The binder covered a mostly helical surface of the histidine-containing phosphotransfer protein from Rhodamnia argentea, where nonpolar side chains lay between a polar loop and a stretch rich in serine. Every structure and effect on binding described here was a computational prediction rather than a measurement.

Target sequence: MDPRLRQMQRRWTDCRNSLFREGILDDMFMELQELQDERNPDFIVETVALFFTNSENLIRDLYSELAQQNVGFRRVDARIHQLKGSSSSIGAKRVTNACIAFRDFCRARNLTECLRCLQQLKEELLLVKSKLETLFELENQLVAAGGSIPRVQRSF

Starting binder, 66 residues: MYDELLKKVLKDLKKKFGDSQYKKLKKFIVKLYEDGDPEEAFYNIKALFGGFLSKELIEEIKKALK

Predicted starting complex, target first:
Amino acid sequence: MDPRLRQMQRRWTDCRNSLFREGILDDMFMELQELQDERNPDFIVETVALFFTNSENLIRDLYSELAQQNVGFRRVDARIHQLKGSSSSIGAKRVTNACIAFRDFCRARNLTECLRCLQQLKEELLLVKSKLETLFELENQLVAAGGSIPRVQRSF
Amino acid sequence: MYDELLKKVLKDLKKKFGDSQYKKLKKFIVKLYEDGDPEEAFYNIKALFGGFLSKELIEEIKKALK
């Protein structure tokens, strides 16, 4: 194997492993990767892109709702619930945990803590987005160089 | 109404995935539907798999979630 391709595969592997080690992703992301096949070669990239588009819309809607004079905490909770479900389904562990905490304060109608949680949730969402963009860029570079993406099962 | 939506979702996805991957995907989606609130399940289906579903089915899901 071309030594350059081997180094690119190591960079990809190190990047991927750090996401799990740091708790940014969990095993649900690996389950999604297993759904990708020759019929749907961009499945992960497209699924993650749709998740971020929908999540960014939810974040915008949450800021708008919390800025209302009379906050609809049921609507806020419904949007957090949606984001919790989708983030969990792609394995965005830190985002999921932030949603759980946010829902607790939403149910208590604690506006100050809801605003703090929303900012934290936005930060966690930006973090996993940035990390996945880096991972996908390494994949693109590897494929463009004629390499294959390593298959990593049950990574430690 | 939600049961019929689930059947339509699974039918569209079966066309897009190989048999092995479809079985894993079906198991994942059915578990989401059975373990929780159907509205929650369809929000997740739209958010994660909407790119594989027909535009008509996406609108059906949106109406059901409204």

The starting minibinder met the target's loop around D37 to N40 with residues 15 to 18, and the target's M28 and L35 with its second helix. Its third helix reached from the target's F43 and T47 to H81 through I90. Each candidate was built on and compared with the working design, the best up to that point.

## Candidate 1: L32I

With L32I, the binder was predicted to bind more tightly. Both side chains, in helix 2, only grazed the target's S89, while binder L48 lost a backbone hydrogen bond to target T47 and binder F52 left target N40. These contacts did not explain the gain. I32 entered the working design.

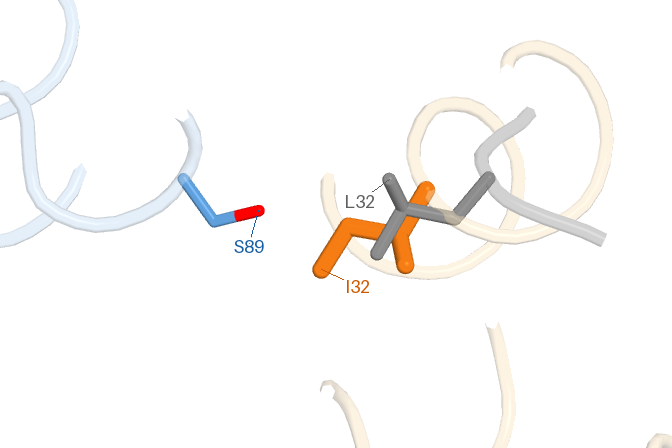
L32I beside the target's S89, with the old side chain in gray, the new one in orange and target residues in blue. Each close-up shows one of several predicted models, with close polar atoms joined by dashes; the text goes by what most predictions agree on, which may be fewer bonds.

## Candidate 2: L48Y

Against the working design, the L48Y variant's predicted hold was looser. Leucine, in helix 3, had rested against the target's T47; with tyrosine, no reliable bound arrangement emerged. The site probably suited a compact nonpolar side chain better than a large ring with a hydroxyl. L48 stayed.

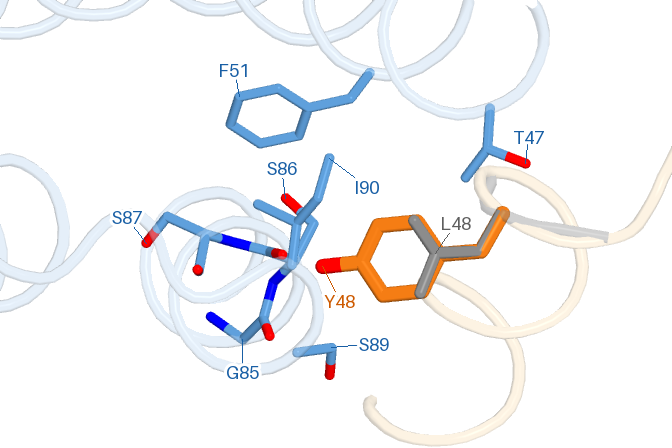
L48Y overlaid on the earlier design's pose, with target T47, F51, S86 and I90.

## Candidate 3: L48K and F52M

L48K and F52M brought a large predicted impairment of binding. The original residues had lain against the target's T47 and F43 respectively, and the variant could not be placed with confidence. A charge in a nonpolar contact or the loss of an aromatic ring could have been responsible. Neither substitution was kept.

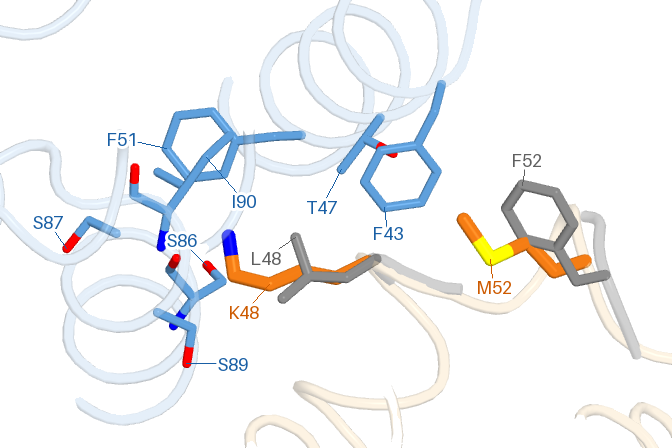
L48K and F52M overlaid on the earlier design's pose, with target F43, T47 and I90.

## Candidate 4: I32Y and E40H

Carrying I32Y and E40H, the binder was expected to bind about as tightly as the working design. Tyrosine turned a glancing contact with the target's S89 into packing and a hydrogen bond. Histidine, in helix 3, retained glutamate's hydrogen bond and packing with target H81. The added contact came with no net benefit, and the pair was dropped.

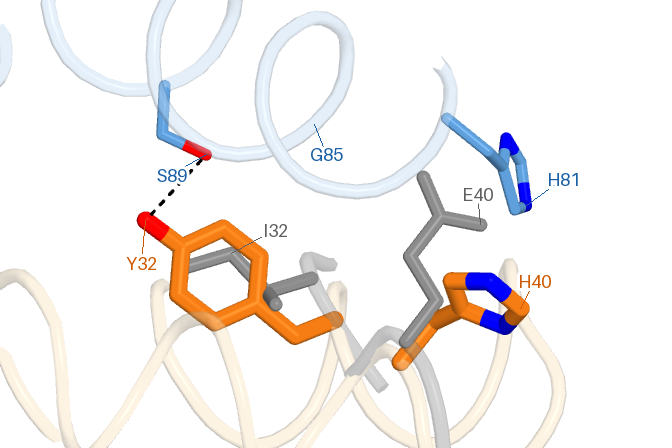
I32Y and E40H with the target's H81, G85 and S89.

## Candidate 5: F17H, K24F, I32W and F52N

The modelled hold of the F17H, K24F, I32W and F52N variant was far looser, and its position was uncertain. Binder F17 and F52 had both leaned on the target's F43, whereas K24 and I32 had scarcely reached the target. Making both phenylalanines polar plausibly weakened that aromatic cluster, although the new bulk elsewhere may also have mattered. The set was discarded.

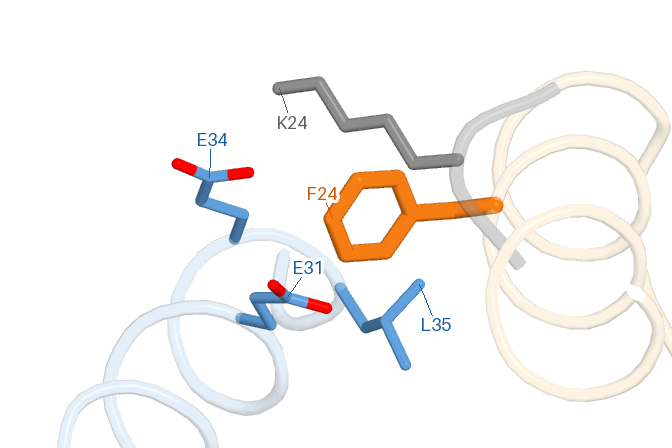
K24F near the target's E31, E34 and L35.

## Candidate 6: K24L and D37Y

K24L and D37Y had essentially no net effect on computed binding. In helix 2, lysine had brushed the target's E34 and L35, and leucine settled against L35, a natural nonpolar partner. Binder loop position 37 made no lasting contact in either form. The working design was unchanged.

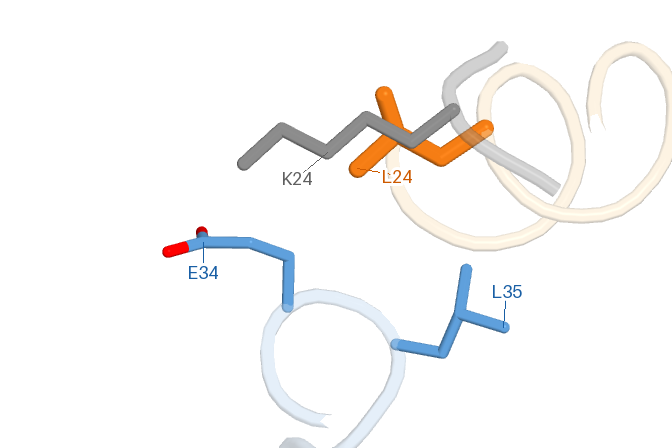
K24L beside the target's E34 and L35.

## Candidate 7: E40T, Y43V, K46L and F52H

With E40T, Y43V, K46L and F52H in helix 3, the binder was predicted to bind more loosely. Threonine preserved the hydrogen bond to target H81, and valine still met target Q82. Position 46 lost its faint contact with target L50, and histidine only skimmed target F43. Poorer aromatic packing was one possible cause, despite a new contact between binder F28 and target L35. None was retained.

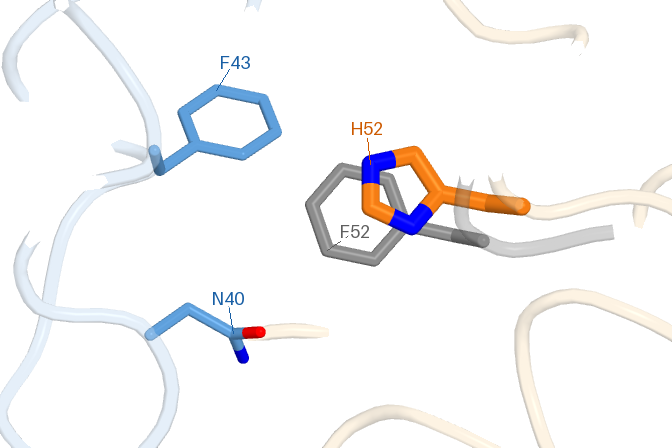
F52H near the target's N40 and F43.

## Candidate 8: K16V, I32R, Y43K and K46Q

The K16V, I32R, Y43K and K46Q variant had a looser predicted hold, with no dependable binding geometry. Binder K16 had hydrogen-bonded to target N40 through its backbone, and Y43 had rested on target Q82; the other two contacts were marginal. New positive charges at 32 and 43 may have been unfavorable, but no cause was isolated. The working design stood.

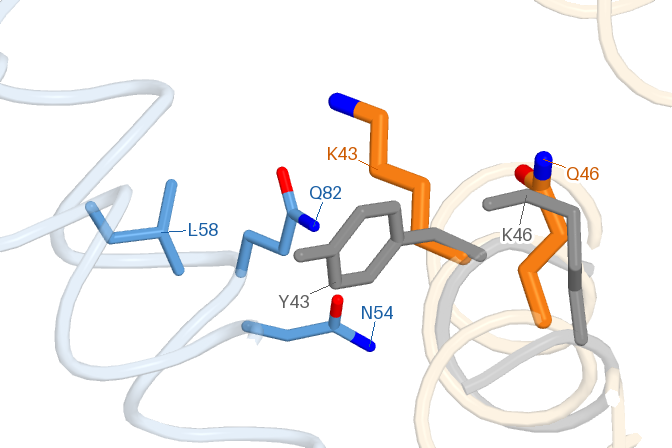
Y43K and K46Q with the target's N54, L58 and Q82.

## Candidate 9: L48E

L48E caused a large impairment of modelled binding. Leucine's packing against the target's T47 gave way to an unresolved interface. Burying a carboxylate is costly, and the tyrosine and lysine variants were likewise consistent with a need for compact hydrocarbon here. Leucine was retained.

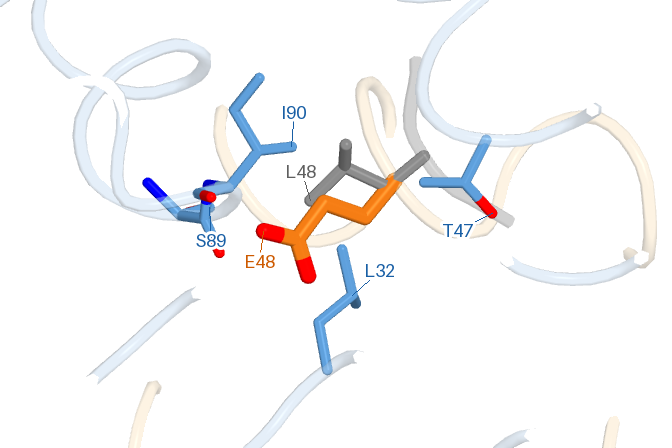
L48E among the target's L32, T47, S89 and I90.

## Candidate 10: E40D and F49R

With E40D and F49R, the binder was expected to bind far more loosely and could not be positioned reliably. Glutamate had engaged target H81, and F49, in helix 3, had packed against target L32 and F43. Since aspartate was a conservative change, arginine in that nonpolar patch seemed the likelier cause. Both were set aside.

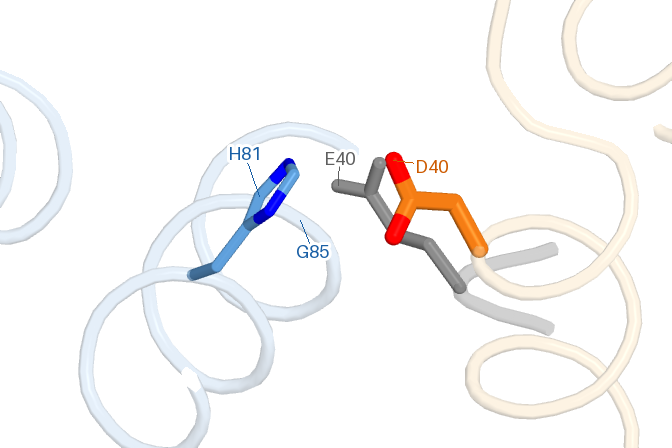
E40D overlaid on the earlier design's pose, with target H81 and G85.

## Candidate 11: Q21D, K31F, K46E and F52Y

The computed hold of the Q21D, K31F, K46E and F52Y variant was far looser, with no convincing complex. Binder Q21 had hydrogen-bonded to the backbone of target E34 and lain against L35 and D37, so aspartate may have been repelled by those acidic residues. Binder F52 had met target F43, while K31 and K46 made little or no contact. None was carried forward.

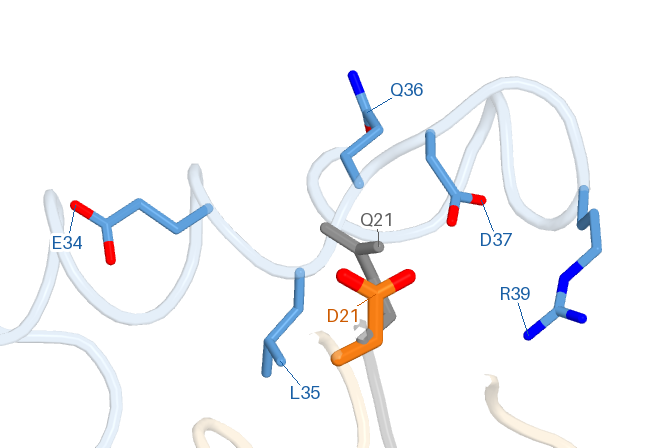
Q21D near the target's E34, L35, D37 and R39.

## Candidate 12: L25E, E40R, L48E and F49Y

L25E, E40R, L48E and F49Y severely impaired predicted binding and left the binder's placement uncertain. Binder L25, L48 and F49 had covered the target's L35, T47, L32 and F43, and all became charged or more polar; E40 had bonded to target H81. L48E had been very damaging alone, so the others' roles remained unclear. The candidate was dropped.

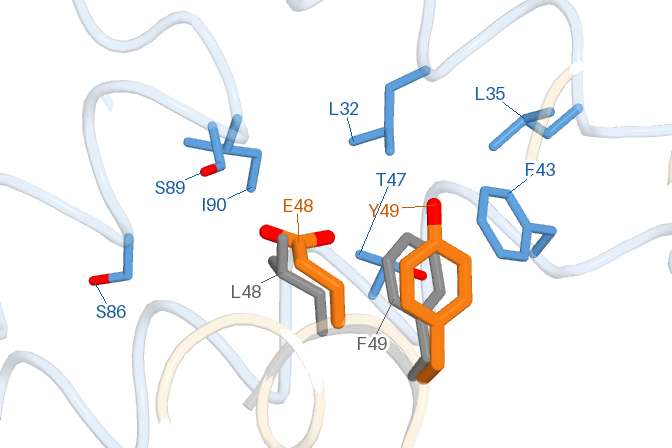
L48E and F49Y overlaid on the earlier design's pose, with target L32, F43, T47 and I90.

## Candidate 13: K15V, Y43P, A47N and F49M

With K15V, Y43P, A47N and F49M, the binder was modelled as binding more loosely. Valine's backbone gained a hydrogen bond to target R39, asparagine gained one to target N54, and proline still met target Q82. Methionine kept F49's contact with target F43 but lost target L32. That loss, or proline straining helix 3, may have outweighed the new bonds. The set was not adopted.

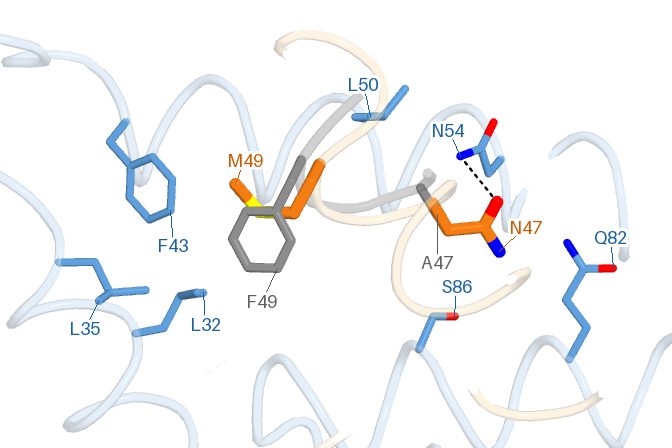
A47N and F49M with the target's L32, F43, L50 and N54.

## Candidate 14: G18P and L65T

The G18P and L65T variant's predicted hold was far firmer. In the loop before helix 2, glycine had hardly reached the target's R39, whereas proline packed against it. Binder S20 gained a hydrogen bond to R39, Q21 gained one to the backbone of target L35, and L25 shifted from target L35 to F43. Proline may have stiffened the loop in a favorable shape, but the distant helix 4 substitution, which made no steady contact, was not tested separately. Both joined the working design.

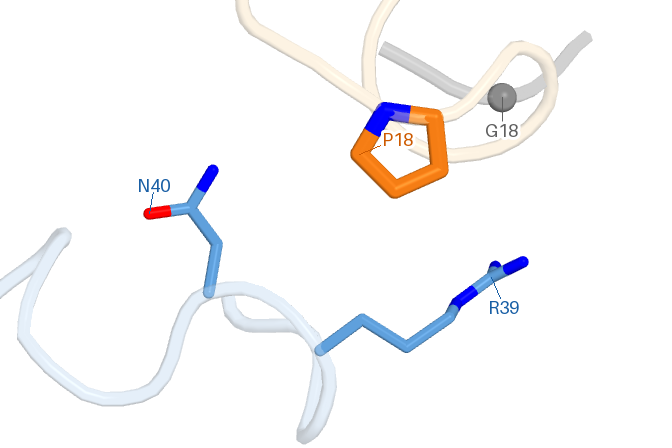
G18P beside the target's R39 and N40.

## Candidate 15: G36Q

G36Q left expected binding about the same. The loop glycine had made no lasting contact, and glutamine only brushed the target's G85 and S89, apparently too lightly to matter. The working design kept glycine.

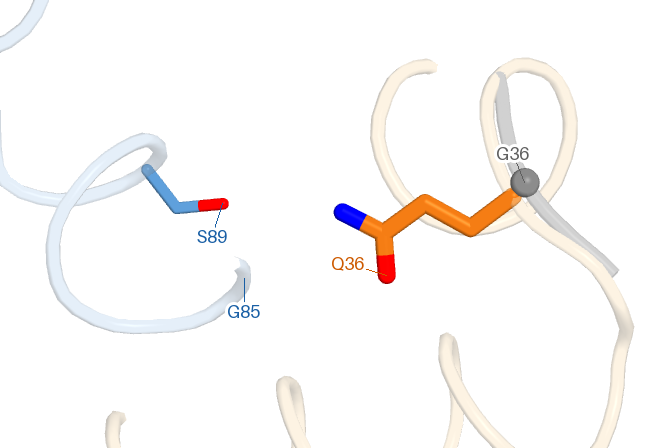
G36Q near the target's G85 and S89.

## Candidate 16: G36Q, E40V, Y43F and N44S

With G36Q, E40V, Y43F and N44S, the binder was predicted to bind more tightly. Glutamine now hydrogen-bonded to target S89 and the G85 backbone. Valine gave up the hydrogen bond to target H81 but kept the packing, and phenylalanine, like tyrosine, covered target L58 and Q82. Serine bonded to the backbone of both target G85 and S86, where asparagine had bonded only to S86. Because G36Q alone had been neutral, the gain evidently needed at least one helix 3 substitution; the smaller serine perhaps allowed a closer approach. All four were kept.

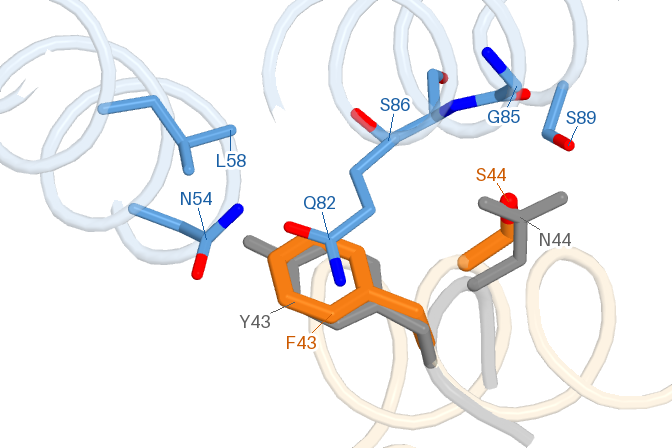
Y43F and N44S with the target's L58, Q82, G85 and S86.

## What the target favored

Candidate 16 was the best design overall, predicted to bind far better than the start through a confidently modelled interface. It carried G18P, L32I, G36Q, E40V, Y43F, N44S and L65T.

Final sequence: MYDELLKKVLKDLKKKFPDSQYKKLKKFIVKIYEDQDPEVAFFSIKALFGGFLSKELIEEIKKATK

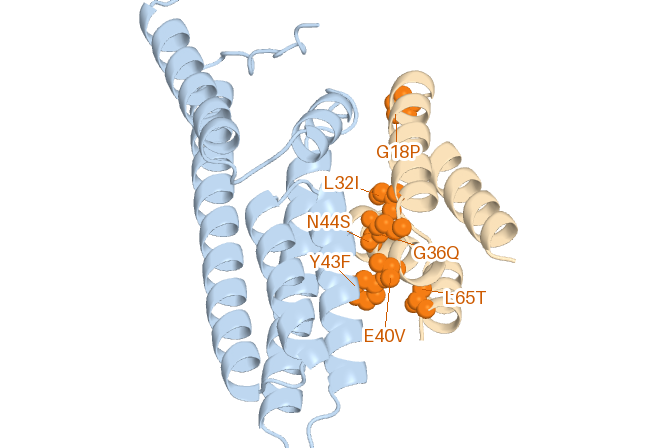
The whole final complex, with the target in pale blue, the binder in pale orange and the side chains that differ from the start as orange spheres.

The predictions favored a nonpolar center: binder L48 against target T47 and I90, phenylalanines at binder positions 17, 49 and 52 around target F43, and binder F28 over target M28, L32 and L35. At one edge, they favored binder P18 against target R39, with S20 and Q21 supplying hydrogen bonds. At the other, they favored neutral polar Q36 and S44 facing target G85, S86 and S89, supported by nonpolar I32, V40 and F43 on the binder; a hydrogen bond to target H81 was dispensable.

The clearest thing to avoid was charge or a bulky polar ring at binder position 48. Replacing the central phenylalanines, or putting proline within helix 3, also accompanied weaker predicted binding, though only in combination with other substitutions.